# Minibinder mutations against a C-type lectin domain-containing protein

The target is a C-type lectin domain-containing protein from Cellia.

Target sequence: MLAMEVHGRRYTAYHRPADFFQAWQQCRLMGGQLAPIESEQENSQVVAAIRAVGDLRQQWIIGGTDVGFDGNFLWIGLNQQINYANFFDGEPNNHNGGEDCLTIGIAGTDKWNDIPCHHRQIGFVCAFTD

Starting binder: MKEFIKENEEYVKKNPVFSPNEHIIILLIILKDYIYMLIREWEAAGGGDADPELKELIERLMKIVKKFPDKVKAGRKLDPKDLINDMKKAQ

A model of the two together, with the target as the first chain:
């Protein structure tokens, strides 16, 4: 599984209720960033981190947000546009609802959803580079 | 609008762990939420030309939000004061 370490990130999930801003702040305070996911391999690592403390029947905050009205999402910790995407069928549906922040774990899957940025979830995922 | 901007600006200052570009992203997210609120108010007023001052405010704020994503995506060092000043001018 050597190819799964291309970016050298370690993921840790925290079962701590938070909105996107609180999750972002907590990851930064711990020396990391809210989790970017740039490959299928990284997505699997995030899922594994979540399963260590919970499950995917609930949604977990990750580090993506739409900073404009153009439907293009950004990994906030990398300051990079999202190229690899793993959205659930029909997502993102980020029009007129202010659903601009990403989660993983919609409908028990490893897929992504967009939610309101101030809407609390039961947990979040941080990424660290050692 | 002024009070909304000021409260969020102070929140960002109280969290010095964020870089200037991260402050920009936070302000853009918050501004988008405010724009959605104004759009709902504009629709409730009848839309179209029912409240032309509100319509123009929405349009000015949307220009600000569309302006900054290209700069953020390019990885440029941005000053949050520039975004805040644009928001104040749109008032």
């Amino acid at each position: 599984m050597l190819a799964m370490e291309v970016h050298g990130r370690r993921y840790t999930a925290y079962h701590r209720p938070a909105d996107f801003f609180q999750a972002w702040q907590q990851c930064r305070l711990m020396g990391g960033q809210l989790a970017p996911i740039e490959s299928e391999q990284e997505n699997s690592q995030v899922v594994a981190a979540i399963r260590a403390v919970g499950d995917l029947r609930q949604q977990w905050i990750i580090g993506g947000t739409d900073v404009g009205f153009d439907g293009n999402f950004l990994w906030i910790g990398l300051n990079q546009q999202i190229n690899y995407a793993n959205f659930f069928d029909g997502e993102p549906n980020n029009h007129n609802g202010g659903e601009d922040c990403l989660t993983i774990g919609i409908a028990g899957t490893d897929k992504w959803n967009d939610i309101p940025c101030h809407h609390r979830q039961i947990g979040f995922v941080c990424a660290f580079t050692d | 609008m002024k009070e909304f901007i000021k409260e969020n600006e102070e929140y960002v200052k109280k969290n010095p762990v964020f870089s200037p570009n991260e402050h920009i992203i936070i302000l853009l997210i918050i501004l988008k939420d405010y724009i959605y609120m104004l759009i709902r108010e504009w629709e409730a007023a009848g839309g179209g030309d029912a409240d032309p001052e509100l319509k123009e405010l929405i349009e000015r704020l949307m220009k600000i939000v569309k302006k900054f994503p290209d700069k953020v995506k390019a990885g440029r060092k941005l000053d949050p004061k520039d975004l805040i000043n644009d928001m104040k001018k749109a008032q």

All structures and binding effects described here come from computational prediction, with no laboratory measurement behind them.

## The binder's first and second helices

In trial 1, Y11F+Y36F is likely neutral for binding relative to the starting design, which remains the parent sequence (the best so far). Binder Y11 only grazes target F21, and F11 has no stable contact. Binder F36 still lies against target F69 and G98 and adds G97, so neither tyrosine hydroxyl appears important.

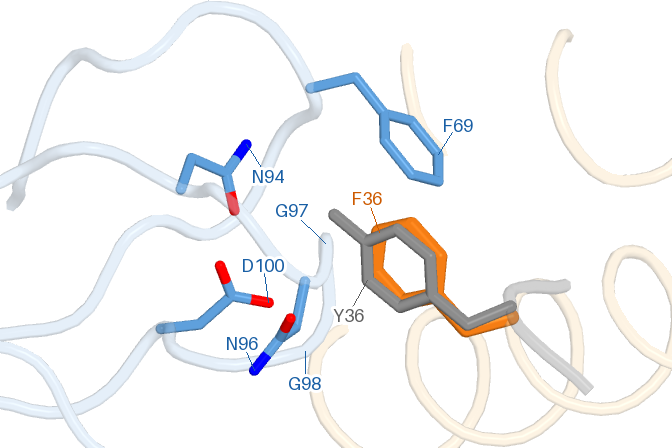
Y36F is shown with the old side chain gray, the new one orange and target residues, including F69, G97 and G98, blue. Dashes in these pictures mark polar contacts in a single prediction; the text goes by what most predictions agree on, which may be fewer bonds.

With E22D in trial 2, predicted affinity rises, and the mutation is carried forward. Both acids rest against target W24 and form a salt bridge with target R28, but aspartate gives up the hydrogen bond to W24. The contacts alone don't explain the gain, though the shorter side chain may hold the charge pair with less loss of flexibility.

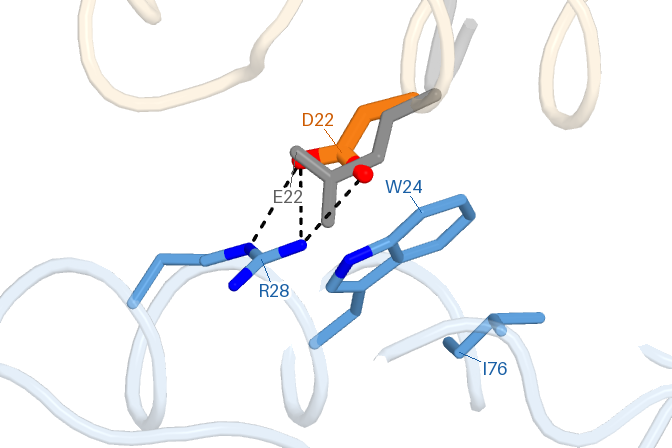
E22D is shown beside target W24, R28 and I76.

Trial 3's I26Q variant is thought to leave the binder far less able to bind. Binder I26 sits against the rings of target F21 and W24, whereas the glutamine variant cannot be placed reliably. A polar amide is probably a poor partner for this aromatic surface.

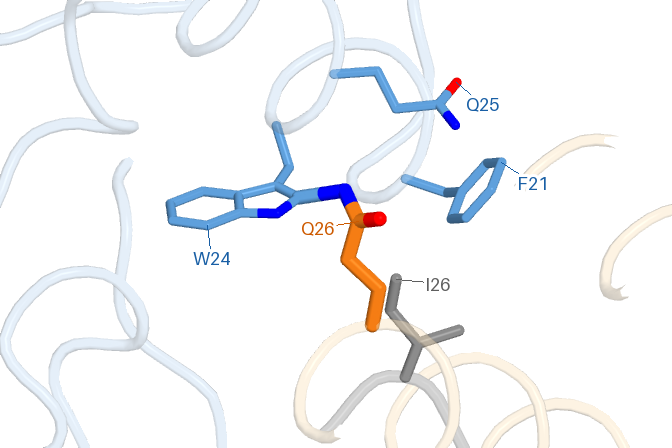
I26Q is shown with target F21, W24 and Q25.

In trial 4, I29H is likely very detrimental to binding. Binder I29 nestles among target F20, F21, T65 and C117, and histidine leaves no trustworthy model of the complex. Its flat, polar ring presumably fits badly into a site that accommodates a branched hydrocarbon.

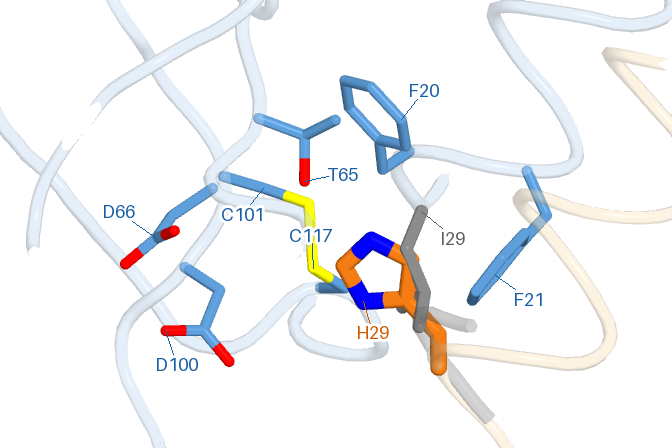
I29H is overlaid on the parent's pose near target F20, F21, T65 and C117.

With I30F in trial 5, computed affinity rises, and F30 joins the parent sequence. Binder I30 has no lasting contact with the target, while phenylalanine reaches target F21. The larger ring seems to extend the hydrophobic patch formed by binder I26 and I29.

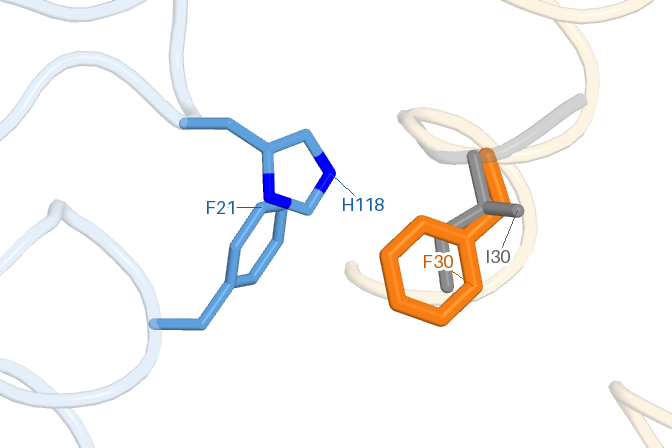
I30F is shown with target F21 and H118.

Trial 6's F30Y+V65L variant is expected to bind less well. Binder Y30 keeps target F21 and adds H118, while L65, on the binder's third helix, keeps target F69 but loses G68. Elsewhere, binder L28 and K32 gain packing against target V67 and D100 respectively, and binder K73 leaves target Q81. Either mutation could be responsible for the decline.

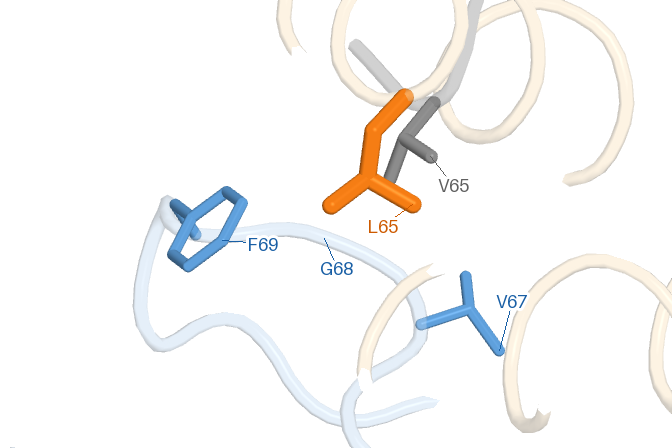
V65L is shown with target V67, G68 and F69.

In trial 7, F30D is likely very harmful to binding. Aspartate only brushes target F21 and H118, and binder K73 again loses target Q81. Since isoleucine at position 30 also lacks firm contact, the damage may reflect both lost ring packing and a charge placed beside a hydrophobic patch.

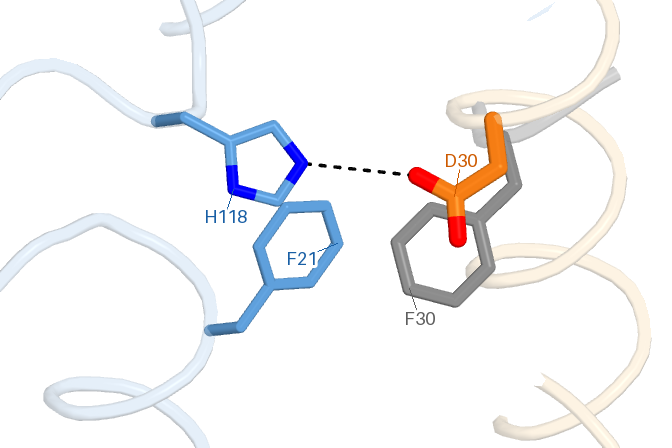
F30D is shown beside target F21 and H118.

## Around target W24, Q25 and R28

With D22W in trial 8, predicted affinity falls sharply. Tryptophan cannot replace binder D22's salt bridge to target R28, and no dependable binding arrangement emerges. Its bulk may also crowd target W24.

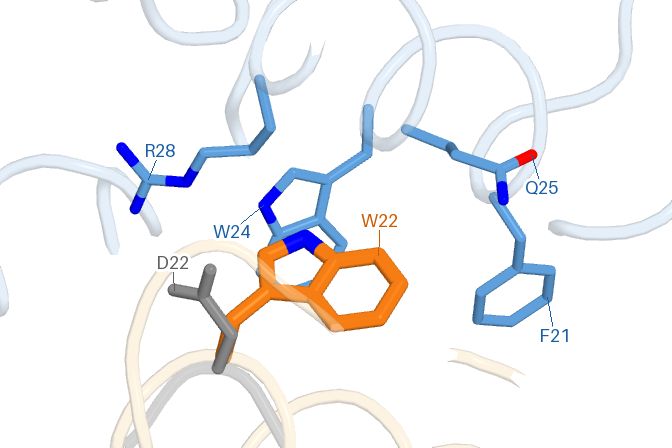
D22W is overlaid on the parent's pose near target W24, Q25 and R28.

Trial 9's N15D variant is thought to leave the binder less able to bind. This binder loop residue hydrogen bonds to target Q25 as either amide or acid, and binder L28 and F30 even gain contacts with target V67 and H118 respectively. The contacts don't explain the loss, although stripping water from a charged group could cost more.

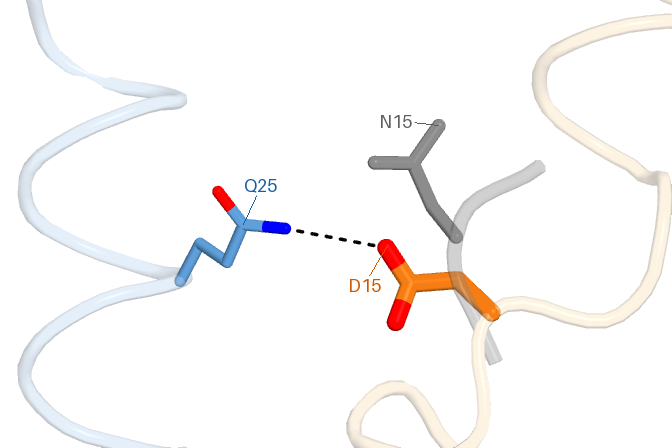
N15D is shown with target Q25.

In trial 10, D22L is likely very detrimental to binding. Binder D22's contacts with target W24 and R28 give way to an uncertain complex. Leucine is much smaller than tryptophan, so the missing negative charge is a better shared explanation than bulk alone.

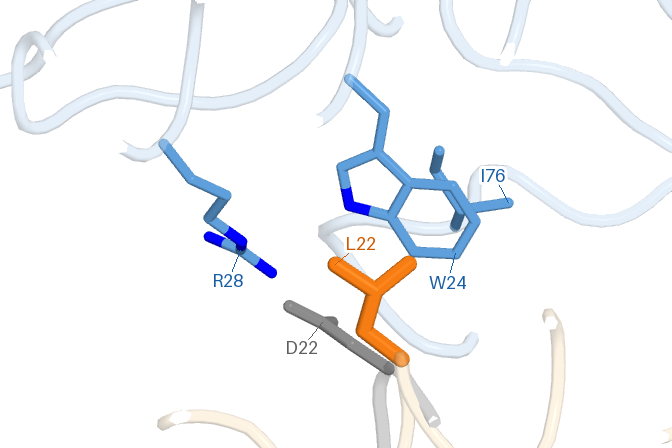
D22L is overlaid on the parent's pose beside target W24, R28 and I76.

## Around target D100 and T65

With Y36R in trial 11, modelled affinity rises, and R36 is kept. Binder Y36 lies against target F69 and G97, while arginine lies against F69 and G98 and adds a salt bridge to target D100. That bridge is the probable benefit, and the positive charge may also offset repulsion between binder D33 and the same target aspartate.

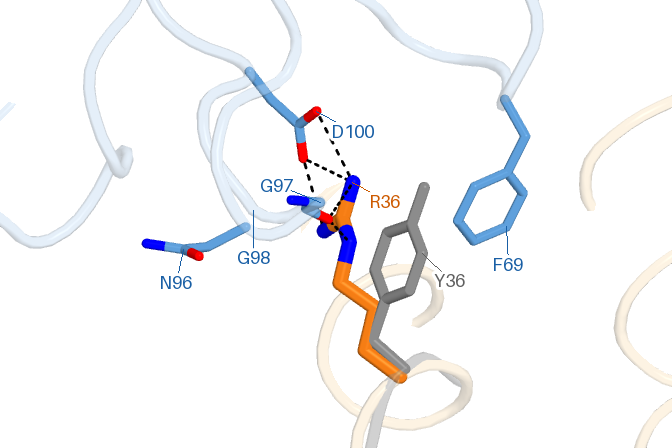
Y36R is shown with target F69, G97, G98 and D100.

Trial 12's I29L variant is expected to bind about as well as the parent sequence, which stays unchanged. Leucine meets target F21, T65 and C117 just as isoleucine does, although binder R36 slips off target F69. The site apparently accepts either branching pattern.

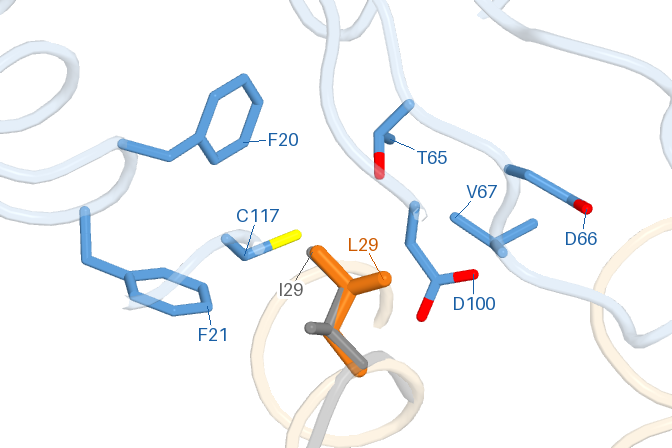
I29L is shown among target F21, T65, D100 and C117.

In trial 13, I29M is likely very damaging to binding. Methionine keeps target F21 and C117 but trades T65 for F20, and binder I26 loses target F21. Binder N15 gains packing against target Q25, and binder D33 is no longer close to target D100, but these changes do not compensate. Hydrophobicity alone seems insufficient at position 29, where a longer, unbranched chain may disturb neighbouring packing.

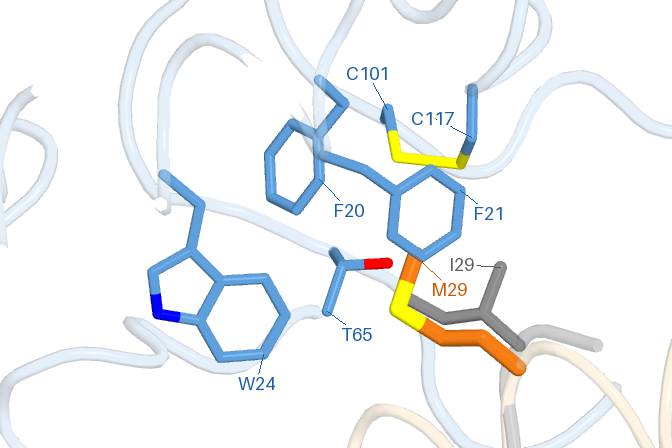
I29M is shown with target F20, F21, T65 and C117.

With I29L+P69S in trial 14, predicted affinity rises, and both mutations enter the parent sequence. Binder L29 keeps target F21, T65 and C117 and adds D100, while binder S69 touches target V67 as proline does. Binder I25 and R36 lose target L74 and F69 respectively.

Because I29L alone is neutral on the same parent, the gain points to P69S, by itself or together with leucine. The contacts offer no clear reason, but replacing proline may relieve strain in the binder's third helix.

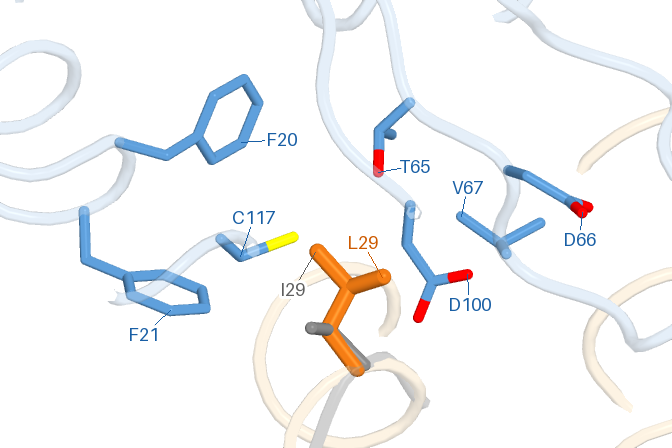
I29L from the double mutant is shown with target F21, T65, D100 and C117.

## The target's D66 loop and R28 helix

Trial 15's K32M variant is thought to leave the binder far less able to bind. Binder K32 forms salt bridges with target D66 and D100, hydrogen bonds to the backbone of target D66 and G68, and lies along target V67, G68 and F69. With methionine, the binder's placement becomes unreliable. Methionine resembles lysine's hydrocarbon stem, which suggests that the charged tip is what matters.

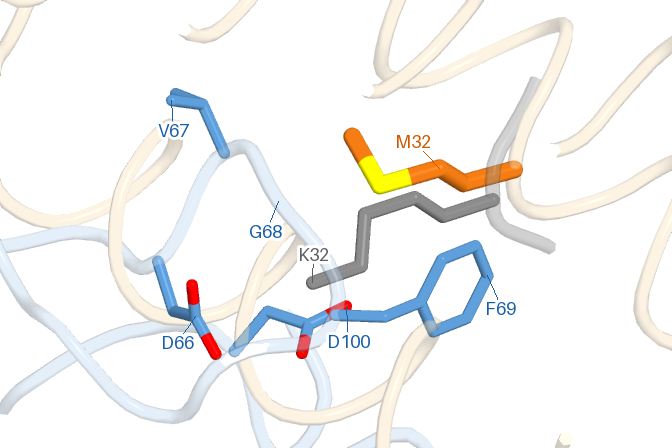
K32M is overlaid on the parent's pose near target D66, G68, F69 and D100.

In trial 16, D22L is again likely very detrimental to binding, now in the updated parent sequence. Leucine cannot pair with the charge of target R28, and again there is no convincing complex. The intervening gains do not appear to make the binder's acid dispensable.

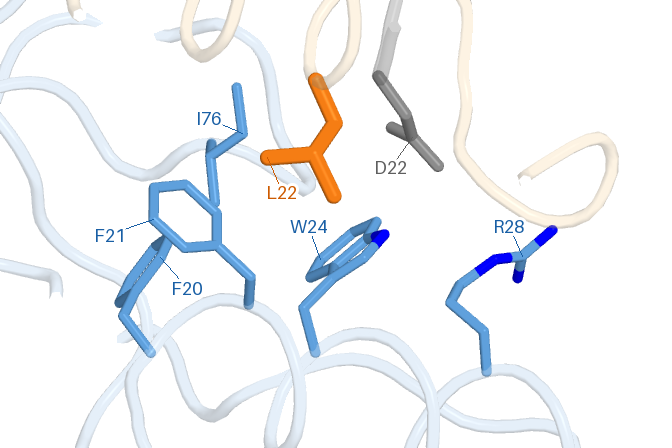
D22L is shown with target W24, R28 and I76.

With F18M+D22E in trial 17, computed affinity falls steeply. Binder loop residue F18 spans target W24, Q25 and R28, whereas methionine reaches only W24. Binder E22 keeps the salt bridge and regains its hydrogen bond to target W24.

Packing also shifts nearby: binder Y11 and N15 pick up target W24, and N15 settles against target Q25, while binder V17, I25 and L29 lose target L29, W24 and T65 respectively. Trial 2 suggests that glutamate costs something, and losing the ring plausibly adds to it, but F18M is never tested alone.

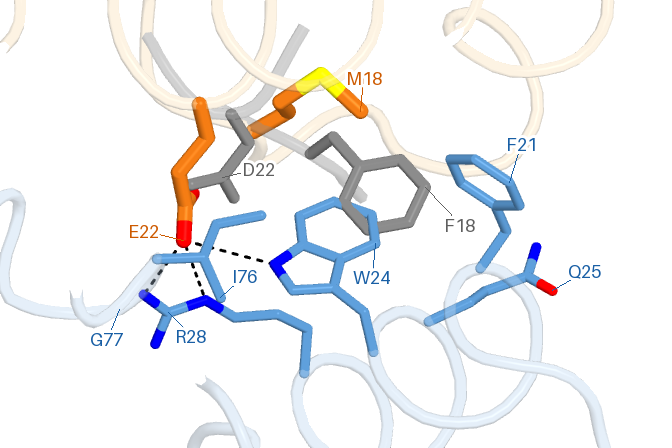
F18M+D22E is shown with target F21, W24, Q25 and R28.

## The whole interface

The best design is that of trial 14. It carries E22D+I29L+I30F+Y36R+P69S and is predicted to bind far better than the starting design, with a confidently modelled interface.

Final binder: MKEFIKENEEYVKKNPVFSPNDHIIILLLFLKDYIRMLIREWEAAGGGDADPELKELIERLMKIVKKFSDKVKAGRKLDPKDLINDMKKAQ

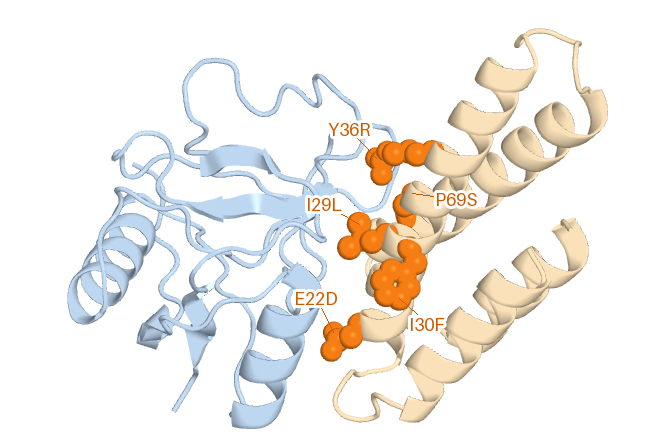
The final complex is shown with the target pale blue, the binder pale orange and side chains that differ from the start as orange spheres.

The predictions favor a hydrophobic face on the binder's second helix: I26 against target F21 and W24, leucine or isoleucine at 29 against target F21, T65 and C117, and phenylalanine at 30 against target F21. Binder V17, F18 and I25 extend this packing, and I35, M62 and V65 cover target F69.

Around that face, they favor complementary charges: a short acid at binder position 22 for target R28, lysine at 32 for target D66 and D100, and arginine at 36 for target D100. They also prefer neutral asparagine at binder position 15 and, at least alongside L29, serine over proline at 69.

The binder changes they disfavor most are glutamine at 26, histidine or methionine at 29, aspartate at 30, the F18M+D22E pair, and hydrophobic replacements for the charges at 22 and 32.